Q: The target is a DUF370 domain-containing protein from Bacillota, and the binder is an antibody Fv with a heavy chain (HC) and a light chain (LC). The target sequence: MFIHLSNNESVSEKNIVGIFNLETASMQSDTREFLKQKQKELRTVSLGDDIPEAFVLCDDEYAETVYFTCISAKALAKRGQKAL
The starting design, HC then LC: VH: EVQLVQSGGDLVQPGGSLRLSCAVSGFKFNSYGMTWVRQAPGRGLEWVSLITIRGSPHYADSVKGRFTISRDNSKNTLYLQMNSLRVEDTAVYYCARHNDFLGLTFTMAYWGQGTLVTVSS VL: DIQMTQSPSALSASVGDRVTITCQASQDIRDFLNWYQQKPGKAPKLLIYDATELHTGVPSRFSGGGSGTDFTFTISSLQPEDIATYYCHQDHTLPWTFGQGTKVELK

A model of the two together, with the target as the first chain:
Amino acid sequence: MFIHLSNNESVSEKNIVGIFNLETASMQSDTREFLKQKQKELRTVSLGDDIPEAFVLCDDEYAETVYFTCISAKALAKRGQKAL
Amino acid sequence: EVQLVQSGGDLVQPGGSLRLSCAVSGFKFNSYGMTWVRQAPGRGLEWVSLITIRGSPHYADSVKGRFTISRDNSKNTLYLQMNSLRVEDTAVYYCARHNDFLGLTFTMAYWGQGTLVTVSS
Amino acid sequence: DIQMTQSPSALSASVGDRVTITCQASQDIRDFLNWYQQKPGKAPKLLIYDATELHTGVPSRFSGGGSGTDFTFTISSLQPEDIATYYCHQDHTLPWTFGQGTKVELK
Repeated sequence: MFIHLSNNESVSEKNIVGIFNLETASMQSDTREFLKQKQKELRTVSLGDDIPEAFVLCDDEYAETVYFTCISAKALAKRGQKAL
Repeated sequence: EVQLVQSGGDLVQPGGSLRLSCAVSGFKFNSYGMTWVRQAPGRGLEWVSLITIRGSPHYADSVKGRFTISRDNSKNTLYLQMNSLRVEDTAVYYCARHNDFLGLTFTMAYWGQGTLVTVSS
Repeated sequence: DIQMTQSPSALSASVGDRVTITCQASQDIRDFLNWYQQKPGKAPKLLIYDATELHTGVPSRFSGGGSGTDFTFTISSLQPEDIATYYCHQDHTLPWTFGQGTKVELK
């Protein structure tokens, strides 16, 4: 099943490693270092024009990708429950 | 352009209260976290408090329980409510805007002009 | 709390000299180390972030190095306008902390 991360982007639920609240997760240095490294690797995708609420770590057969989305981690988790 | 204009500094007695204000313009206030940094006369810089985009406050141990950081996005204003003031709180207080709304760094290129708080009997 | 120790506390140098300031963190802070310049009566100015990255508009004579616990800040050729106090700052672990500062003066 697919989960919408924005109006124009969805990901397969099978590929989702985790869904994280950006504000609380980014207070941790390990998370900040990880996200900085993903930016350097050009493995981040910013969805929408507004301030992101969450990031979604996806791991497909080719790469890890981090999506910054304006949809909250709580709302994304509910979409995953409905898609299941 | 980005401006942070501070007010509310004063001379107060120990045990007194004071509220500092930092009025901002030139950017979307509700899109950025904010920090207070202080500097005692002749001394170095000390982080005091930050408030996230979503309003989550964090404090240095030296002020926790006595100071309250807050923001009013409708007035584009950051506040620091200081209660139970002590002589060691005497400092110039700076407000500053975080440069990264993703939360990856807490660096500050945009600062207010500073306001002096003096606590003495 | 992470303690940041700068060396030296003060230095005197001539225009054109290479100036080096060191900053030591009490624990590993990876690259979460920033440098600020402050002139008397003014707010601090960000020069370097993430240990080595020059902030926009900062002259290239300024540079940073190191990672982990040992960091350096260098002015390759001191100019009169570089007379200031310099602070290292860590944003690795709350509470954020600054070094005690290094005052750079003309000889």
How does it sit on the target?

A: It lies mainly along the target's helical stretch from L22 to Q39, and HC also reaches I51, P52, E53 and F68. HC R54 pairs with the target's E53, and HC T52 hydrogen-bonds to E23. HC L104 rests on R32, L35 and K36, while HC F106 covers M27 and R32. On LC, R30 pairs with D30 and E33, D50 with K36, and D91 with R32. Every structure and every change in binding discussed here is a computer model's prediction; none has been observed in an experiment. Residues are numbered sequentially along each chain.

Q: Start with HC N30I, in CDR-H1. Which direction does predicted binding move?

A: Nowhere; it is expected to stay flat, so the starting design remains the best design so far. N30 only grazes the target's I51, and I30 does the same. Swapping a polar side chain for a greasy one probably matters little where there is so little contact. The backbone hydrogen bond from HC R54 to E23 also disappears from the model, without a visible penalty.

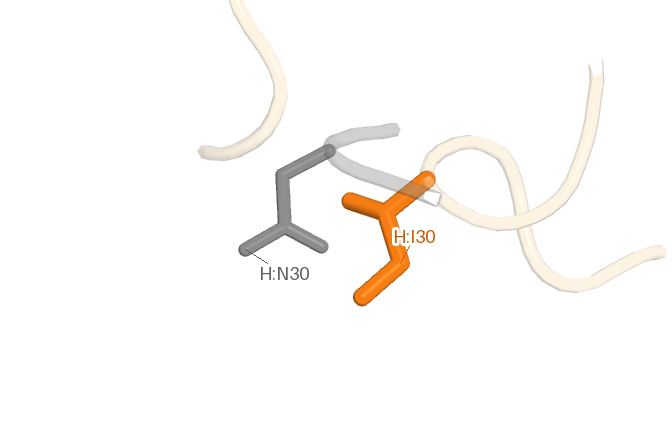
HC N30I, with the old side chain in gray and the new one in orange; no target residue (these would be blue) is close enough to be drawn. Throughout, dashed lines are the polar contacts of just the one model drawn; the text follows the consensus of the predictions, so the two can differ.

Q: Next is HC I53L, in CDR-H2. Tell me whether this variant gains or loses predicted affinity for the target.

A: Neither; affinity is predicted to be unchanged, and the starting design stays in place. I53 sits against the target's I51, and L53 keeps that contact. The two side chains are similar in size and equally hydrophobic, which likely explains the tie. HC R54 again loses its backbone hydrogen bond to E23.

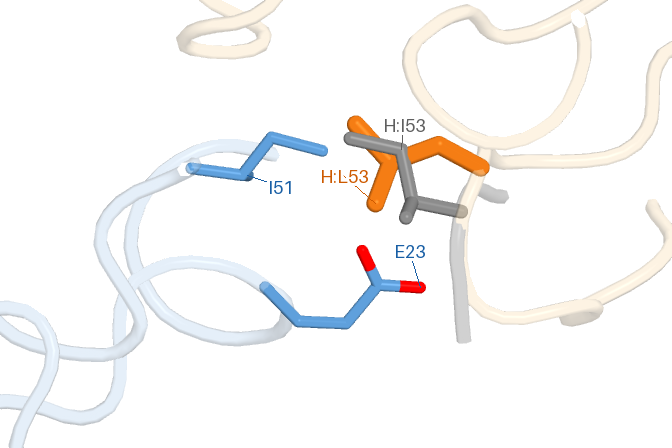
HC I53L beside the target's E23 and I51.

Q: Now three changes together: HC L104Y in CDR-H3, LC D50E in CDR-L2 and LC L94N in CDR-L3. Does the model make this a weaker binder of the target?

A: Yes, plainly weaker, so none of the three is kept. L104 touches the target's R32, L35 and K36 and makes backbone hydrogen bonds to R32 and K36; Y104 touches L35 and F68 without those bonds. E50 still meets K36 but no longer forms the salt bridge D50 had. N94 gives up the contact with M27, perhaps because it is polar where leucine was greasy. LC D31 gains a salt bridge with K36, while LC D91 loses its own with R32. The trio can't be separated, so no single change takes the blame.

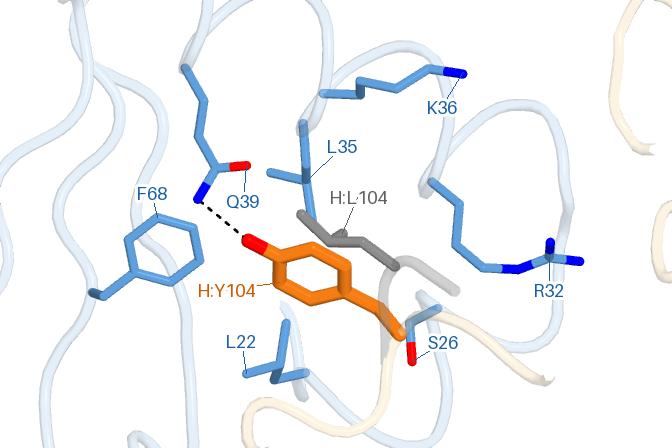
HC L104Y beside the target's L22, S26, R32, L35, K36, Q39 and F68.

Q: Another trio on the starting design: HC T52D in CDR-H2, HC G103P in CDR-H3 and LC L94E in CDR-L3. Which direction does predicted binding move?

A: Downward, plainly, and the starting design stays. T52 hydrogen-bonds to the target's E23, but D52 makes no steady contact; an acid facing an acid is likely to be repelled. P103 does gain contact with L22 and S26, where G103 only brushed S26 and R32. E94 loses the contact L94 had with M27. LC D31 gains salt bridges with K36 and K40, which evidently don't compensate in the model. Again, the three changes share the result.

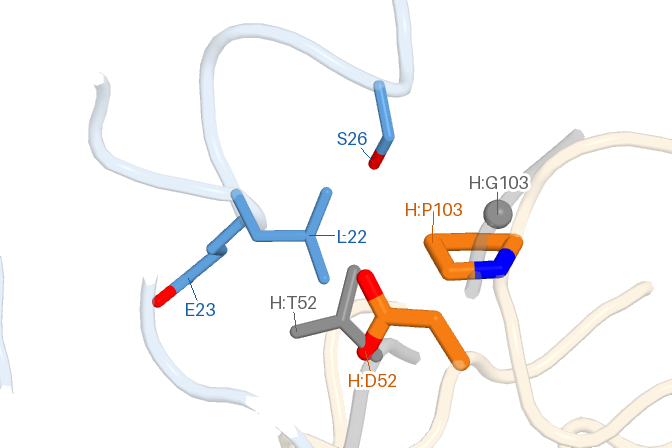
HC T52D and HC G103P beside the target's L22, E23 and S26.

Q: Then HC R54K, in CDR-H2. Does this variant gain or lose affinity in the model?

A: Neither; no change is predicted, and R54 is retained. R54 forms a salt bridge with the target's E53, touches E23 and makes a backbone hydrogen bond to E23. K54 keeps all of that and loses only some side-chain contact with E53. Both residues are positively charged, which is probably what counts opposite two acids.

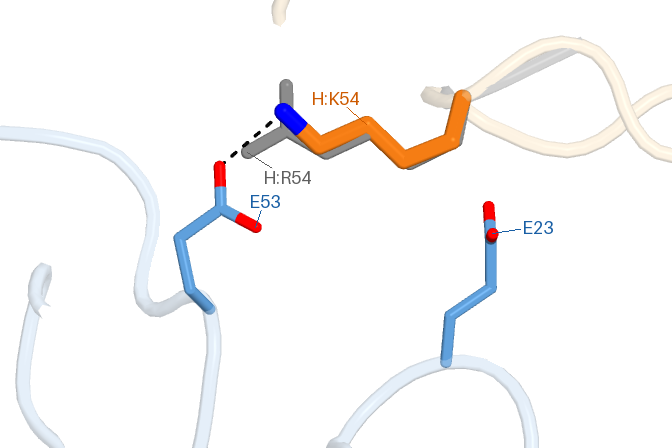
HC R54K beside the target's E23 and E53.

Q: Moving along CDR-H3, take HC F106I. Is it expected to be a weaker binder of the target?

A: Yes, plainly weaker, so F106 stays. F106 covers the target's M27 and R32, whereas I106 reaches only R32. HC H58 also loses its contact with M27. Isoleucine is smaller and not aromatic, so it probably leaves M27 less well covered.

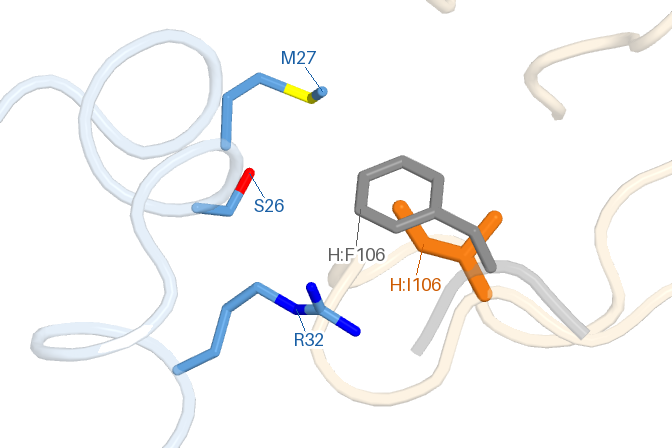
HC F106I beside the target's S26, M27 and R32.

Q: Back to CDR-H2 with HC T52R. Which direction does binding move in the prediction?

A: Upward, plainly, and T52R is carried forward. T52 has a hydrogen bond and contact with the target's E23. R52 stays on E23, now hydrogen-bonding to its backbone, and adds contact with M27 and a hydrogen bond to S26. A long, positively charged side chain suits this spot next to an acid, which likely helps. The salt bridge between LC D91 and R32 drops out, so that link doesn't look essential.

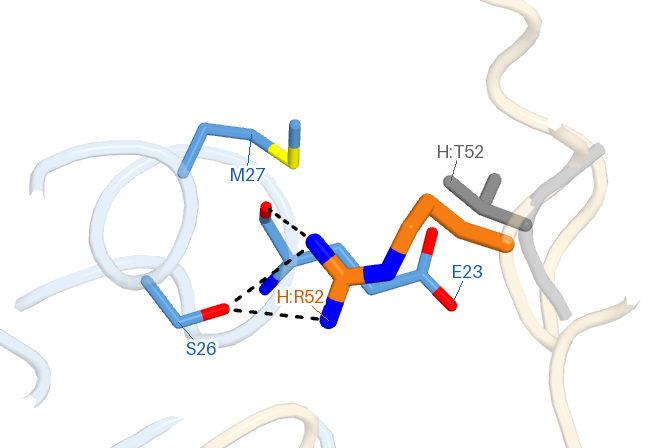
HC T52R beside the target's E23, S26 and M27.

Q: With R52 in place, try HC L104W in CDR-H3. Tell me whether the model has it gaining or losing affinity.

A: It loses affinity, plainly, in the prediction, so L104 stays for now. L104 touches the target's R32, L35 and K36 and makes a backbone hydrogen bond to K36. W104 keeps those side-chain contacts and adds Q39 and F68, but the backbone bond goes. LC D31 gains a salt bridge with K36. On contacts alone this looks like a fair trade, so they don't clearly explain the loss.

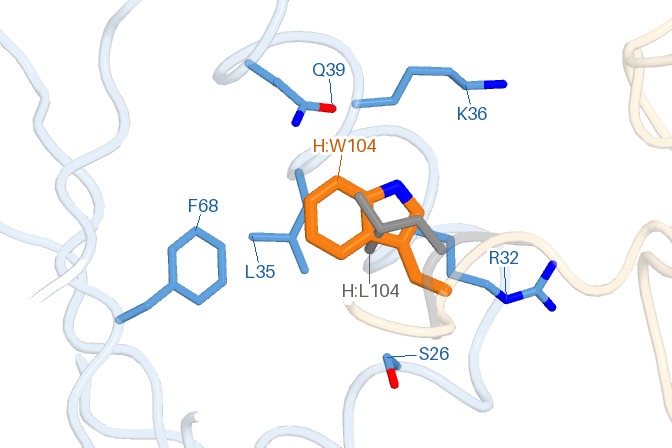
HC L104W beside the target's S26, R32, L35, K36, Q39 and F68.

Q: Next, three changes at once: HC R54I and HC H58R, both in CDR-H2, and LC H92D in CDR-L3. Is this predicted to be a weaker binder?

A: Yes, by a large margin, and the T52R design remains the best so far. R54 has a salt bridge with the target's E53 and side-chain hydrogen bonds to the backbone of I51 and P52; I54 has neither, though its own backbone bond to E23 survives. R58 only skims M27, which H58 covered. D92 keeps its hydrogen bonds to S29 and R32 but has less contact with S29. Losing the positive charge opposite E53 is a plausible part of the damage, but the trio hides each share.

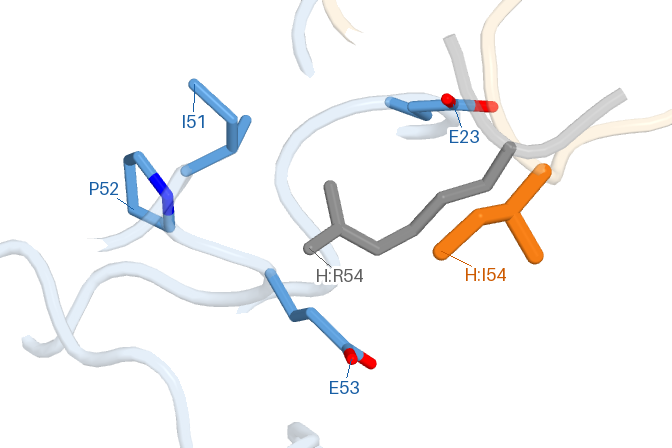
HC R54I beside the target's E23, I51, P52 and E53.

Q: HC L104W returns, now with HC G103T beside it in CDR-H3 and LC D31K in CDR-L1. Which direction does predicted binding go?

A: Upward, plainly, and all three changes are carried forward. W104 now touches the target's L22, S26, R32, L35, K36, Q39 and F68, and hydrogen-bonds to Q39. T103 only brushes K36, and K31 makes no steady contact, as was true of D31. HC L102 loses P52 and F68 but gains a backbone hydrogen bond to Q39. L104W alone scored as a loss, so the benefit depends on at least one partner; which one is unresolved. The wider reach of the large aromatic ring may be part of it.

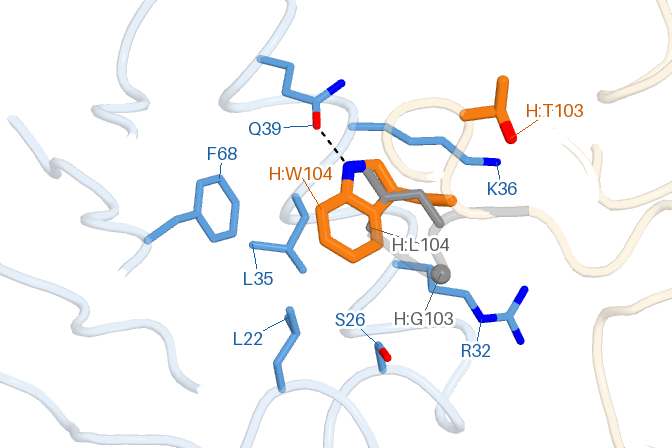
HC G103T and HC L104W beside the target's L22, S26, R32, L35, K36, Q39 and F68.

Q: Onto that design go HC L50E and HC R54Q, both in CDR-H2, and LC F32Y in CDR-L1. Does the variant gain or lose affinity, as modelled?

A: It loses a great deal, so all three are dropped. L50 only grazed the target's M27, and E50 makes no steady contact. Q54 still touches E23 and adds a hydrogen bond to N21, but it is uncharged and can't keep the salt bridge with E53. Y32 holds F32's contacts and adds hydrogen bonds to S29 and E33. HC R52 loses S26 and M27. More hydrogen bonds clearly don't guarantee a better prediction, and the cause can't be pinned on one change.

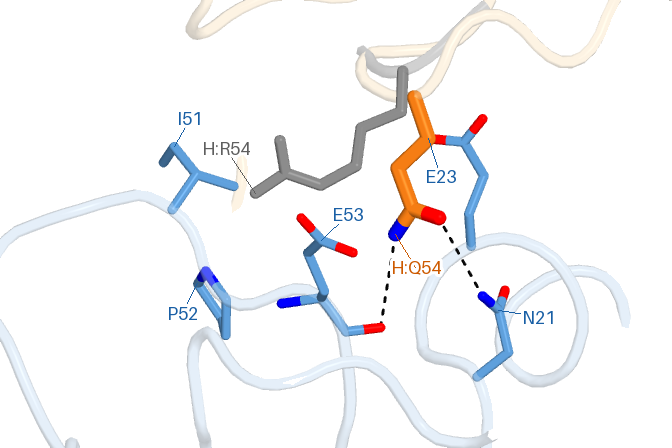
HC R54Q beside the target's N21, E23, I51, P52 and E53.

Q: Now a single change in CDR-H3, HC L102Y. Does it make a weaker binder of the target, by prediction?

A: No, a plainly stronger one, and L102Y is carried forward. L102 has only its backbone hydrogen bond to the target's Q39. Y102 keeps that and lays its side chain against Q39, P52 and F68. A larger, aromatic side chain probably fills this space better. HC S56 also gains a hydrogen bond to E23.

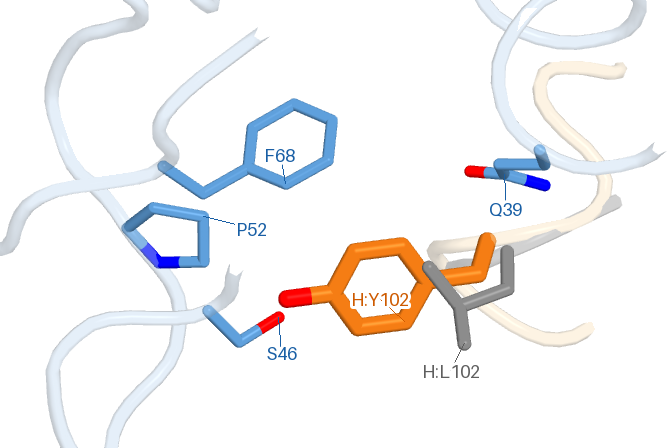
HC L102Y beside the target's Q39, S46, P52 and F68.

Q: On LC, take W96A in CDR-L3. Which direction is binding expected to move?

A: Downward, by a large margin, so W96 stays. W96 rests on the target's M27, while A96 makes no steady contact. Replacing a big aromatic side chain with a very small one probably leaves M27 exposed. HC F101 also loses its contacts with L22, I51 and P52.

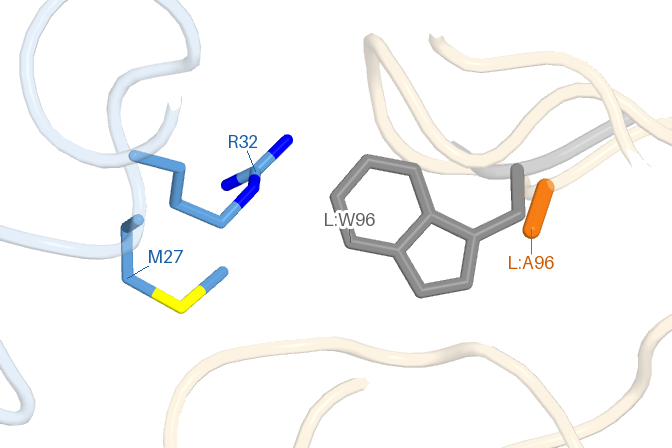
LC W96A beside the target's M27 and R32.

Q: Another trio: HC R54M in CDR-H2, HC W104Y in CDR-H3 and LC D50I in CDR-L2. Is affinity gained or lost in the model?

A: Lost, plainly, and the best design so far is unchanged. M54 still touches the target's E23 and E53 but has no charge for the salt bridge with E53. Y104 keeps R32, L35, K36 and Q39 but gives up L22, S26 and F68. I50 only skims K36, where D50 made a salt bridge. Two charge pairs and some aromatic contact go together, so their separate costs are unknown. LC D91 regains its salt bridge with R32, without rescuing the variant.

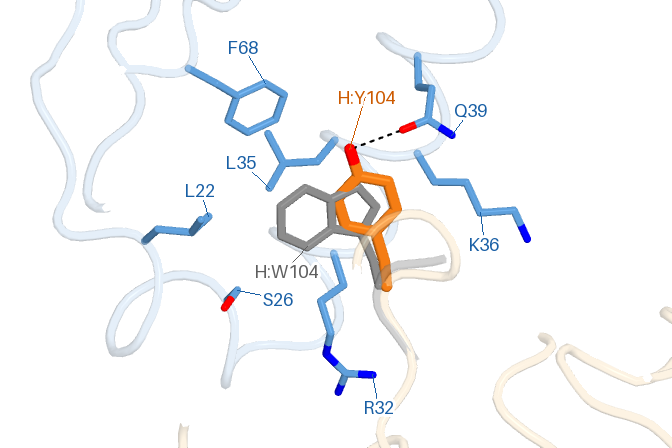
HC W104Y beside the target's L22, S26, R32, L35, K36, Q39 and F68.

Q: And HC F101V, in CDR-H3. Does the prediction make this a weaker binder of the target?

A: No, binding is predicted to be unchanged, and F101 is kept. F101 touches the target's L22, I51 and P52, while V101 only grazes I51. HC S56 loses its hydrogen bond to E23, and HC Y102 loses its contact with Q39. The contacts suggest a cost that the prediction doesn't show. They also suggest that losing F101's contacts isn't what hurt W96A.

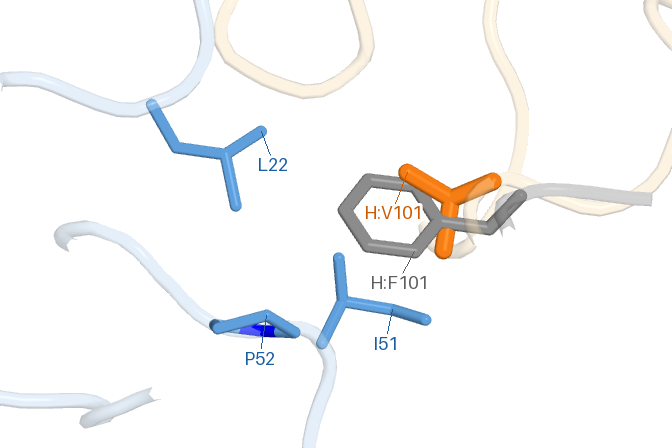
HC F101V beside the target's L22, I51 and P52.

Q: So which design comes out on top?

A: The one carrying HC T52R, L102Y, G103T and L104W with LC D31K. Its predicted improvement over the starting design is large, and its modelled pose is confident. The final sequences, HC then LC: VH: EVQLVQSGGDLVQPGGSLRLSCAVSGFKFNSYGMTWVRQAPGRGLEWVSLIRIRGSPHYADSVKGRFTISRDNSKNTLYLQMNSLRVEDTAVYYCARHNDFYTWTFTMAYWGQGTLVTVSS VL: DIQMTQSPSALSASVGDRVTITCQASQDIRKFLNWYQQKPGKAPKLLIYDATELHTGVPSRFSGGGSGTDFTFTISSLQPEDIATYYCHQDHTLPWTFGQGTKVELK

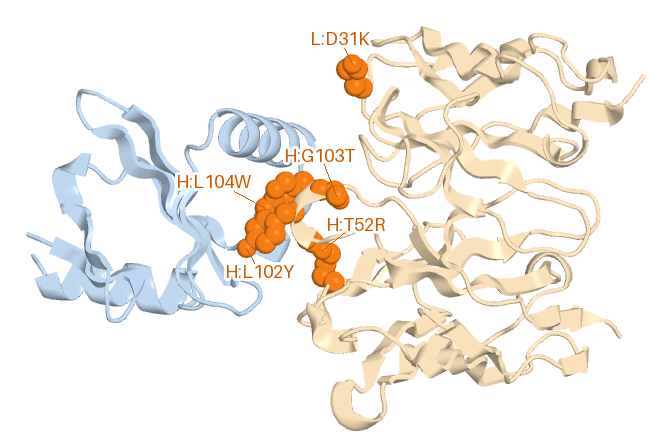
The whole final complex, with the target in pale blue, the binder in pale orange and the side chains that differ from the start as orange spheres.

Q: What does this target want from a binder?

A: The predictions favor positive charge from CDR-H2 near the target's E23 and E53. At HC 52, arginine helps, while aspartate appears only in a losing trio. At HC 54, arginine and lysine tie; isoleucine, glutamine and methionine all sit in losing groups, which hints that charge matters without proving it.

Around M27, they favor large hydrophobic side chains: phenylalanine over isoleucine at HC 106, and tryptophan over alanine at LC 96. Leucine at LC 94 looks worth keeping, though asparagine and glutamate there were tried only in groups.

Along L35, Q39, P52 and F68, they favor aromatic residues in CDR-H3: tyrosine at HC 102, and tryptophan at HC 104 if its partners T103 and LC K31 come too. Facing K36, an acid at LC 50 makes sense, but its replacements were never tested alone.

HC 30, 53 and 101 tolerate the single changes tried. What to avoid is acid near E23, small side chains over M27, and judging a variant by its number of contacts.